Side-chain replacements in a minibinder against a Ralstonia DUF3757 protein

The target is a DUF3757 domain-containing protein from Ralstonia: MRKSVTIMLVTLCSTAYAAIGTAGSTVDYCPKIADIQQTHSIYRANTNAGGEWLGIASSGSSGAIVQFDSAMIYPDQHGNAANATVGKCSYRLNSGMVDLRYQPGTTPEPRVSVTSPNVWERREGPFGLVFLECKQGDPQACKFTVNK

The starting design is a helical minibinder of 89 residues: SPNISKKELRKLTRVYVLDAVDEEMEYLKVVMDILREMMAMMKKGSKKWKELKKELNEKEKEFKALAKFFKSPDPEILETIFEAVEALV

The predicted pose of the binder on its target:
């Protein structure tokens, strides 16, 4: 994959605006392999919330999806898992991997709530970066609730 | 010829950017680990140690900035990137 994006050293100065969850929330999840449509390097699936999962296999990755790998969700900057963003649902291909992004055309970024701590494991990366990881065999077990 | 809509191109642009940020963050983790290992082999406070520490600090700042963006992507930044992509197609 071409990595010219780093040269655009953008000043990331935004603080997250707290989203307010409302009634009418939808439960969503990582799509089943059978529901993912491949066109060349593009992989798509519908969401329950009326949008789509969308992924692009990088150069060197190709083929049919053979296995769900994992999902990642990021709590907000205060560590609140009830105001989180969906990172990705990751799948293994015949060669390499593809990550599906949640509703990438939606602005502002959709906020979600994670309520199943036995499915979503809290992990820590560098500098206190916290994420929730779901490594279930069934992608639909990686559930979250979409906030309004 | 088939045209890609602006809406579709924005979706694809978002996906490309998030993939690139993911890859850069993974790269930075590796680089920072290597720098820490090299520093551990140097005399603390030596000229070489200080050079490595400066580089490590720069990579840490880059990683933190990407992590903030990744958790809550700034729509203005994404639109700026989209406009640059659109100019190329």
């Amino acid at each position: 994959m071409r990595k010219s994006v780093t040269i655009m050293l953008v000043t990331l100065c935004s603080t997250a605006y707290a989203a307010i969850g409302t009634a009418g929330s939808t439960v969503d999840y990582c799509p089943k392999i059978a529901d993912i449509q491949q066109t060349h390097s593009i992989y798509r699936a519908n969401t329950n919330a009326g949008g789509e999962w969308l992924g692009i296999a990088s150069s060197g990755s190709s083929g049919a999806i053979v296995q769900f790998d994992s999902a990642m969700i990021y709590p907000d900057q205060h560590g609140n898992a009830a105001n989180a963003t969906v990172g990705k649902c990751s799948y293994r291909l015949n060669s390499g991997m593809v990550d599906l992004r949640y509703q990438p055309g939606t602005t502002p970024e959709p906020r979600v709530s994670v309520t199943s701590p036995n499915v979503w494991e809290r992990r820590e990366g560098p500098f206190g970066l916290v994420f929730l990881e779901c490594k279930q065999g069934d992608p639909q077990a990686c559930k979250f609730t979409v906030n309004k | 010829s088939p045209n890609i809509s602006k809406k579709e191109l924005r979706k694809l642009t978002r996906v490309y950017v998030l993939d690139a940020v993911d890859e850069e963050m993974e790269y930075l983790k590796v680089v920072m680990d290597i720098l820490r290992e090299m520093m551990a082999m140097m005399k603390k406070g030596s000229k070489k140690w200080k050079e490595l520490k400066k580089e490590l600090n720069e990579k840490e700042k880059e990683f933190k900035a990407l992590a903030k963006f990744f958790k809550s992507p700034d729509p203005e930044i994404l639109e700026t990137i989209f406009e640059a992509v659109e100019a190329l197609v």

The site spans several target strands and nearby loops. The strands present hydrophobic L54, I56, Y74 and L129 along with charged R44, E52, K88, D99 and R101, while the loops supply P104, E109 and F127. The binder meets this surface mainly through its first two helices. All structures and binding effects described here are computed, not measured. Each candidate is compared with the working design, the best sequence so far.

The first candidate makes the replacement D22→N in helix 1, where the aspartate forms salt bridges with target K88 and R101 and lies near target D99. If this replacement is made, the binder is predicted to bind far less well. The asparagine only grazes those residues. An amide keeps roughly the shape of a carboxylate, so the missing charge is the likely cause. D22 stays.

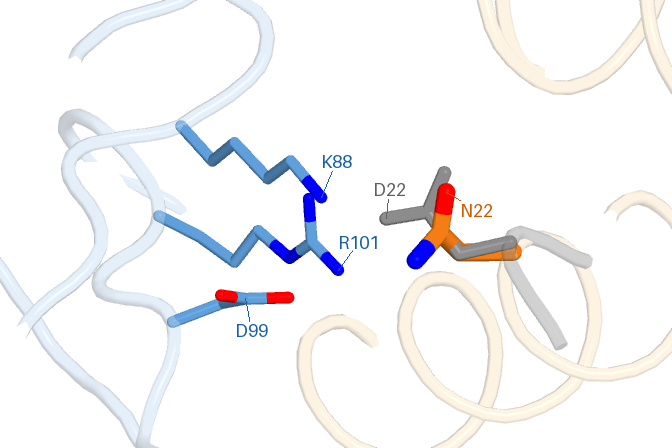
D22→N beside target K88, D99 and R101, with the old side chain gray, the new one orange and target residues blue. Throughout, dashed lines are the polar contacts of just the one model drawn; the text follows the consensus of the predictions, so the two can differ.

One helical turn away, D19→N alters an aspartate that pairs with target R101 and sits near the like charge of target D99. Its predicted binding is about the same as the working design's. The binder shifts, and the asparagine hydrogen bonds to target R101 and the backbone of I56. These bonds, with less repulsion from D99, may offset the lost salt bridge. D19 is retained.

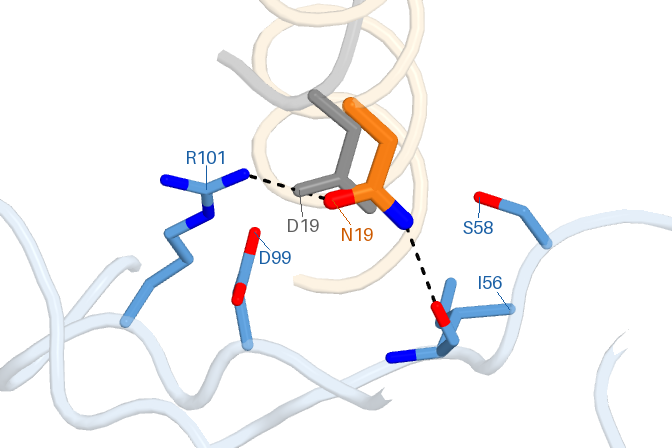
D19→N with target I56, S58, D99 and R101.

I77→G removes a helix 3 side chain that has no steady contact with the target. For this variant, the modelled strength of binding persists. Glycine makes no steady contact either. Elsewhere, binder R10, S72 and P73 reach target G105, Q77 and T85 respectively, while binder L12 leaves target L54, apparently to little net effect. The replacement is not kept.

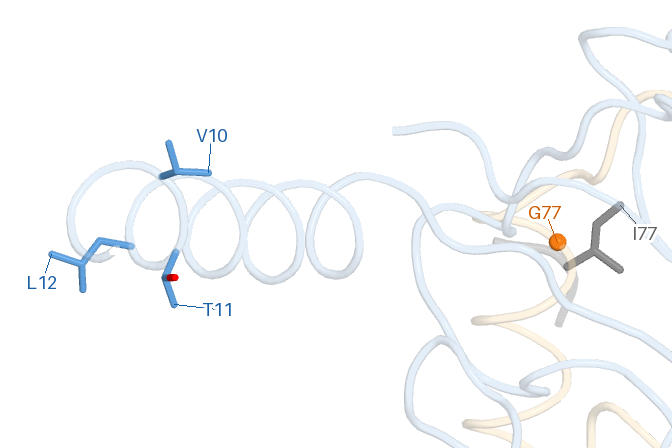
I77→G with target V10, T11 and L12.

K11→A shortens a helix 1 lysine that forms a salt bridge with target E52, rests against P104 and lies near the positive R44. With the binder modified in this way, its computed affinity holds steady. Alanine still touches target P104. Losing an attraction and a repulsion together may leave the balance unchanged. K11 stays.

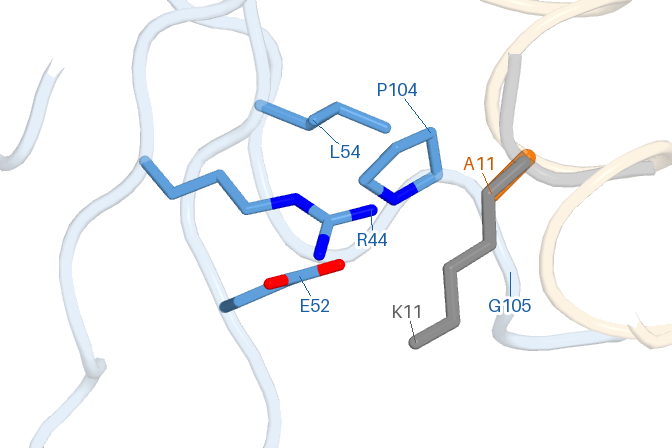
K11→A among target R44, E52, L54, P104 and G105.

K11→E reverses the charge of that same lysine beside target E52, R44 and P104. Once it is introduced, the predicted interaction weakens greatly, and the binder cannot be placed with confidence. Since alanine is tolerated, loss of the lysine is an insufficient explanation. Repulsion between glutamate and target E52 is more plausible. The candidate is set aside.

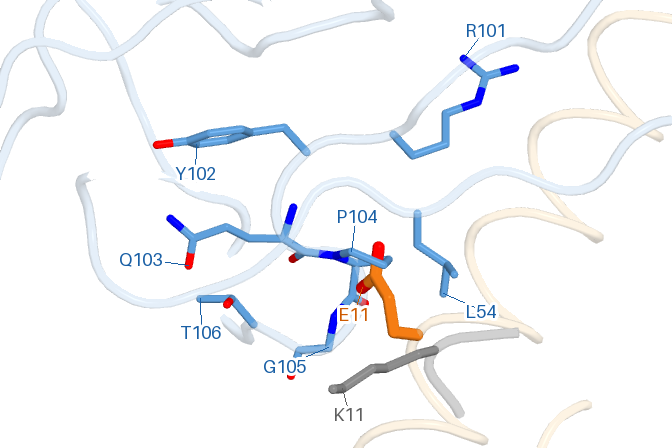
K11→E laid onto the working design's pose, near target L54, R101 and P104.

In helix 2, F63→A removes a ring that lies against target P126, F127 and L129. This replacement is expected to leave affinity intact. Alanine touches only F127, and as the binder shifts, its M25 meets that ring while its E60 and K64 lose contact with it. The rearranged packing may compensate for the smaller side chain. F63 remains.

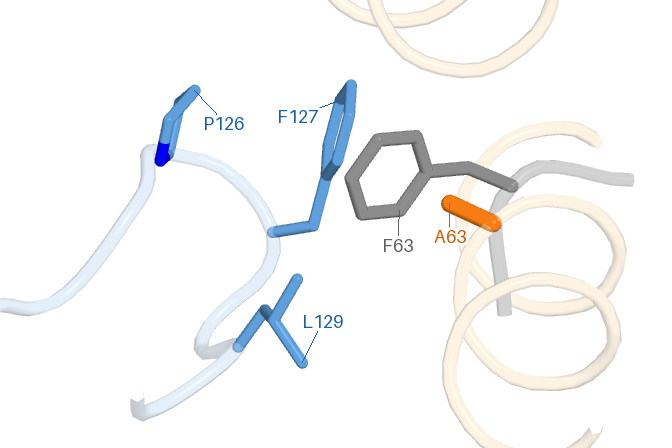
F63→A beside target P126, F127 and L129.

V15→A trims a helix 1 valine nestled among target L54, G55, I56, R101 and P104. If this replacement is made, the binder is expected to bind much more weakly. No reliable bound arrangement emerges. Valine's branched side chain probably fills this patch and shields it from water, which alanine's lone methyl group is too small to do. V15 is retained.

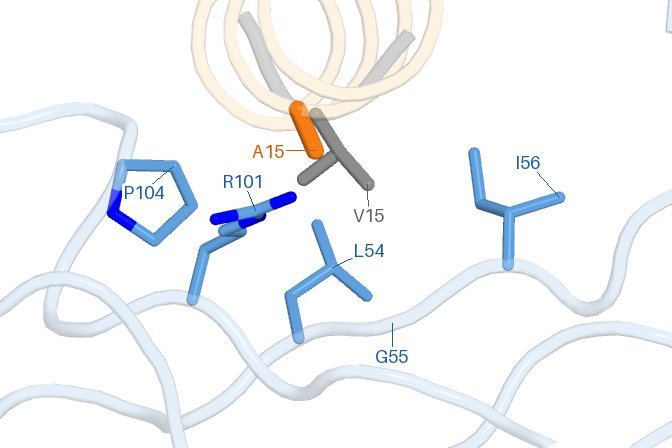
V15→A laid onto the working design's pose, with target L54, G55, I56, R101 and P104.

On the same helical face, L12→S puts a small polar residue in place of a leucine packed against target L54 and I56. The candidate is predicted to bind far more loosely than the working design. Its position on the target is uncertain, so no new contacts can be assigned. Serine presumably leaves the hydrophobic strand surface poorly covered. L12 stays.

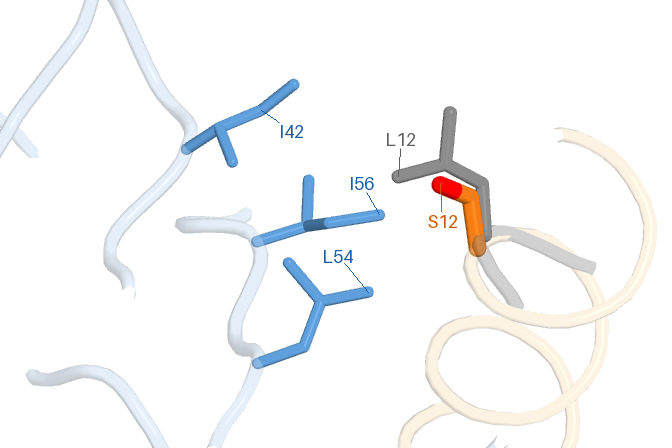
L12→S laid onto the working design's pose, with target I42, L54 and I56.

F63→I exchanges the ring against target P126, F127 and L129 for a branched aliphatic group. For this variant, computed binding strength is essentially unchanged. Isoleucine keeps only the F127 contact, binder K64 leaves that ring, and binder F70 reaches target G87. Together with the alanine result, this suggests that position 63 needs neither aromaticity nor bulk. The replacement is not adopted.

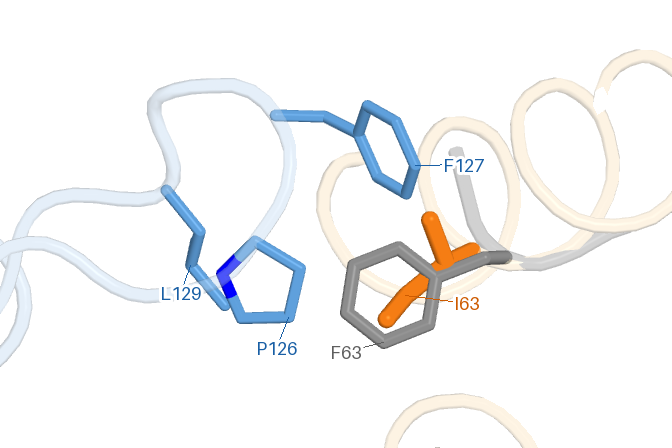
F63→I beside target P126, F127 and L129.

I77→V takes one carbon from the helix 3 isoleucine, which has no lasting partner on the target. The modified binder's predicted affinity holds steady. Valine also finds no partner, although binder L12 gains contact with target I42 and binder F70 with target R101. As with glycine, the result fits a position outside the interface. I77 remains.

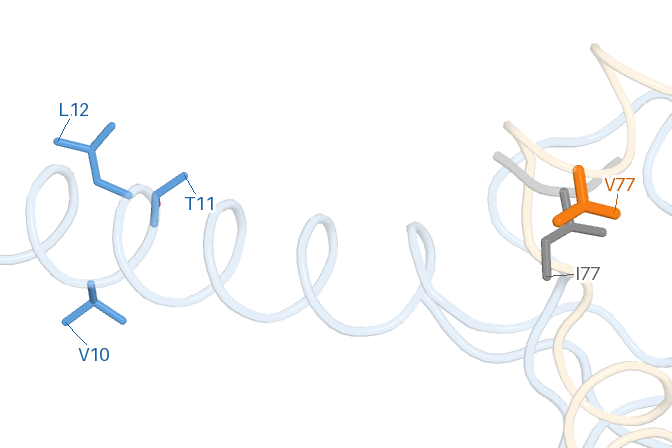
I77→V with target V10, T11 and L12.

D22→A removes the carboxylate that bridges target K88 and R101. Once alanine is introduced, the modelled interaction weakens. The binder shifts, A22 only brushes target R101, and binder F70 settles against that arginine. Lost charge pairing is again the likely cause, though the contacts do not explain why alanine costs less than asparagine. D22 is retained.

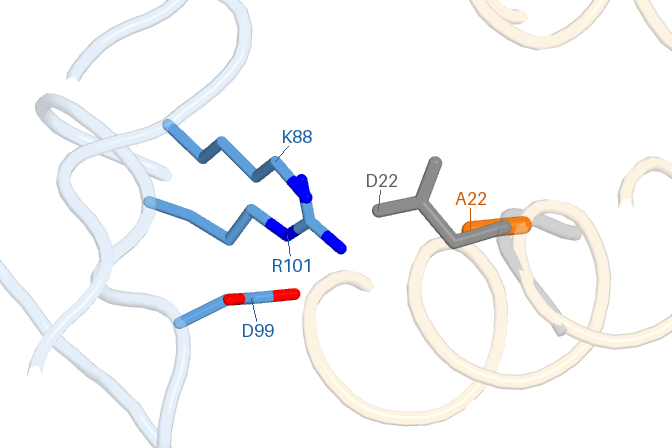
D22→A with target K88, D99 and R101.

R14→K changes a helix 1 arginine that hydrogen bonds to the backbone of target P104 and T106, leans on P104 and forms a salt bridge with target E109. This replacement is expected to raise affinity. Lysine keeps the packing and the salt bridge but gives up the backbone hydrogen bonds, so the contacts alone do not account for the gain. The candidate becomes the working design.

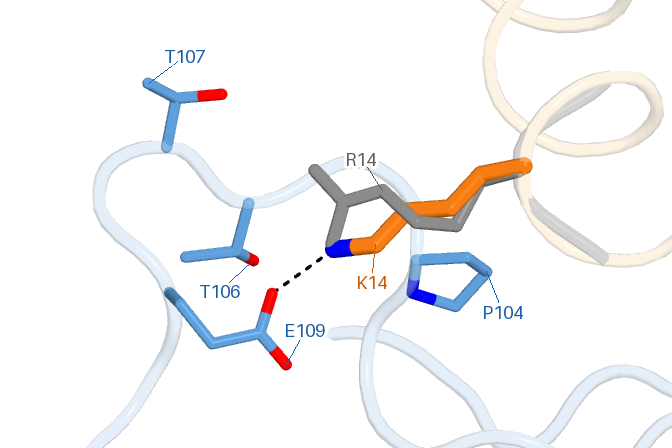
R14→K beside target P104, T106, T107 and E109.

F70→A removes a helix 2 ring that, in this working design, touches target Y74 and R101. If the replacement is made, the binder is predicted to bind better. Alanine still meets Y74 but no longer reaches R101. One possibility is that the ring crowds this target arginine, which also pairs with the helix 1 aspartates. A70 is carried forward with K14.

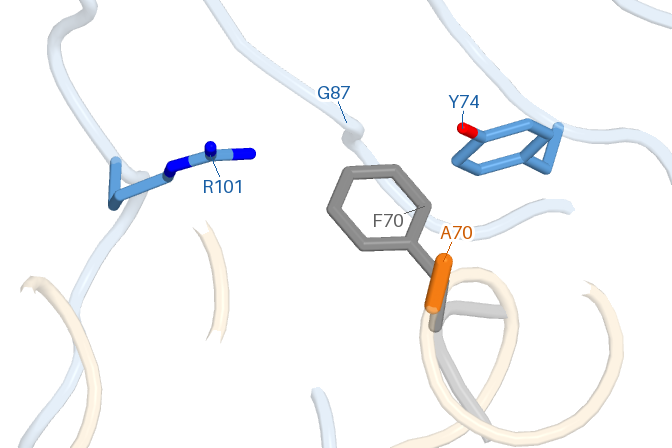
F70→A with target Y74, G87 and R101.

M32→G deletes a helix 1 side chain that rests on target F127. Predicted binding is tighter than the working design's. Glycine scarcely reaches F127, and binder L56 now packs there. Binder K64, A67 and A70 lose their respective contacts with target F127, L129 and Y74. Removing methionine may let F127 sit more comfortably against helix 2, although the explanation is uncertain, and glycine usually destabilizes a helix. G32 joins the working design.

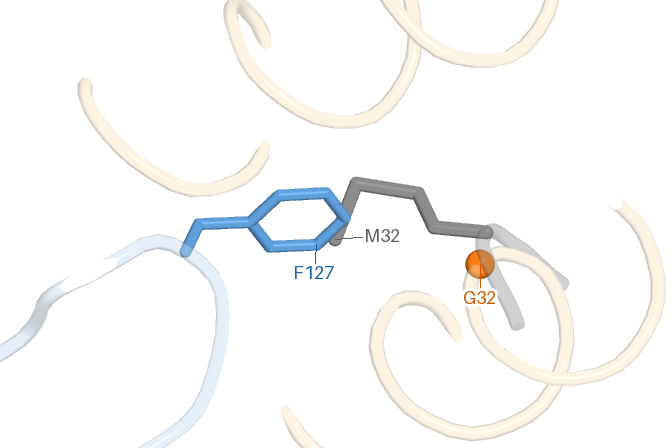
M32→G beside target F127.

A67→V enlarges a helix 2 alanine that now only skims target L129. For this variant, the predicted strength of binding stays about level. Valine packs against L129, binder A70 regains target Y74, and binder K71 hydrogen bonds to the backbone of target P75. Added contact in this region apparently brings little net benefit, and A67 stays.

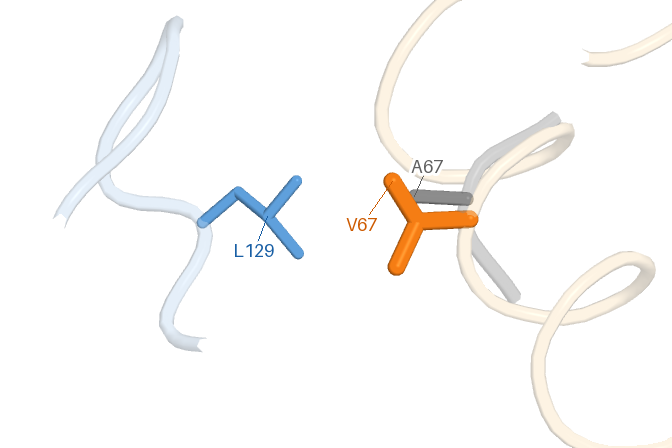
A67→V beside target L129.

D22→R puts a long, positive side chain where aspartate pairs with target K88 and R101. With this modification, computed affinity falls sharply. The binder adopts a different pose, in which the arginine makes only glancing contact with target E109. Repulsion from K88 and R101 probably compounds the loss of the salt bridges, consistent with the need for negative charge suggested by asparagine and alanine. D22 remains.

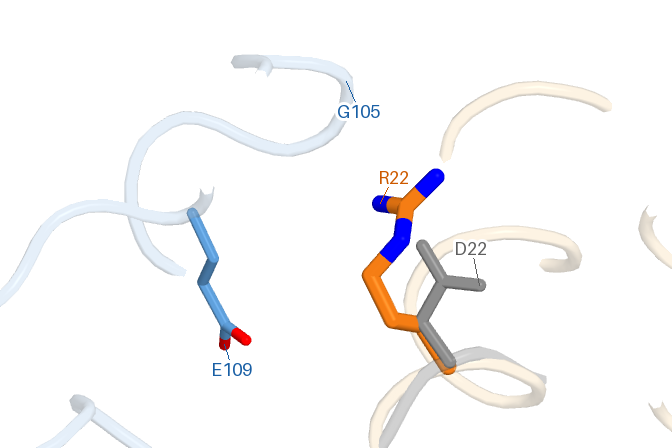
D22→R with target G105 and E109, the earlier binder laid onto the new pose.

D19→Y substitutes a large aromatic residue for the aspartate beside target R101 and D99. Once it is introduced, the predicted interaction persists much as before. Tyrosine packs against target S58 and hydrogen bonds to it. As with asparagine, new neutral contacts seem able to stand in for the salt bridge. The working design keeps D19.

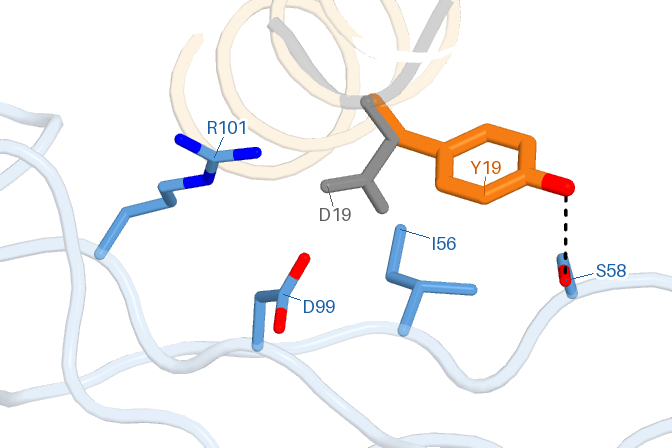
D19→Y with target I56, S58, D99 and R101.

K14→Y replaces the lysine that touches target P104 and pairs with E109. This replacement is expected to leave affinity about where it is. Tyrosine lies against target R101, P104 and G105 and hydrogen bonds to E109, while binder K11 loses target G105 and binder L12 loses target L54. The gains and losses may cancel, and positive charge appears dispensable here. K14 is retained.

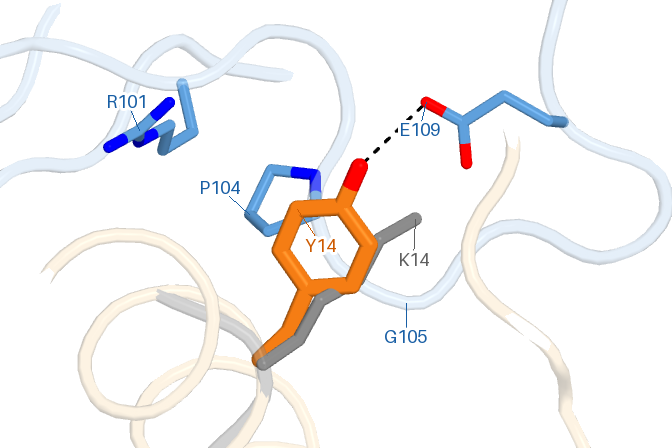
K14→Y with target R101, P104, G105 and E109, the earlier binder laid onto the new pose.

The best design overall carries R14→K, M32→G and F70→A. Its interface is modelled with confidence, and it is predicted to bind far better than the starting design.

Its sequence is: SPNISKKELRKLTKVYVLDAVDEEMEYLKVVGDILREMMAMMKKGSKKWKELKKELNEKEKEFKALAKFAKSPDPEILETIFEAVEALV

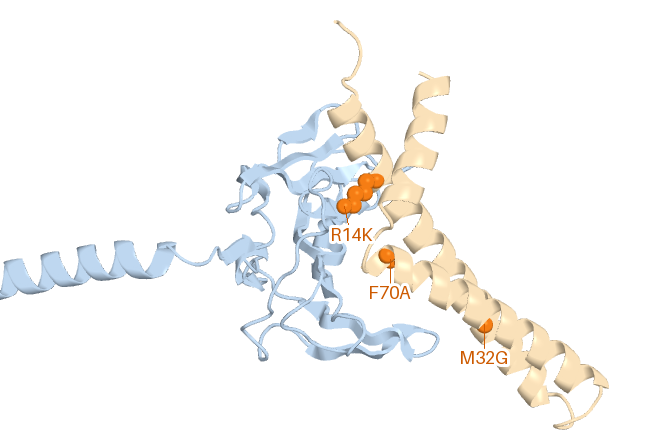
The whole final complex, with the target pale blue, the binder pale orange and side chains that differ from the start as orange spheres.

Against this target, the predictions favor an interface carried by binder L12, V15 and D22 on helix 1. Positions 12 and 15 call for hydrophobic side chains large enough to cover the patch around target L54 and I56, and position 22 calls for a negative charge facing target K88 and R101. The choices to avoid are serine at 12, alanine at 15, a neutral or positive residue at 22, and glutamate at 11 beside target E52.

Around that core, the predictions favor lysine over arginine at binder position 14, with tyrosine doing about as well as lysine, and they favor small residues at two sites, glycine at 32 and alanine at 70. Position 11 tolerates alanine, 19 accepts neutral side chains that form hydrogen bonds, and 63 accepts smaller nonpolar ones, while the replacements tried at 67 and 77 make little difference. The modelled preference is for a binder that preserves the hydrophobic and charged anchors of helix 1 and carries little bulk at positions 32 and 70.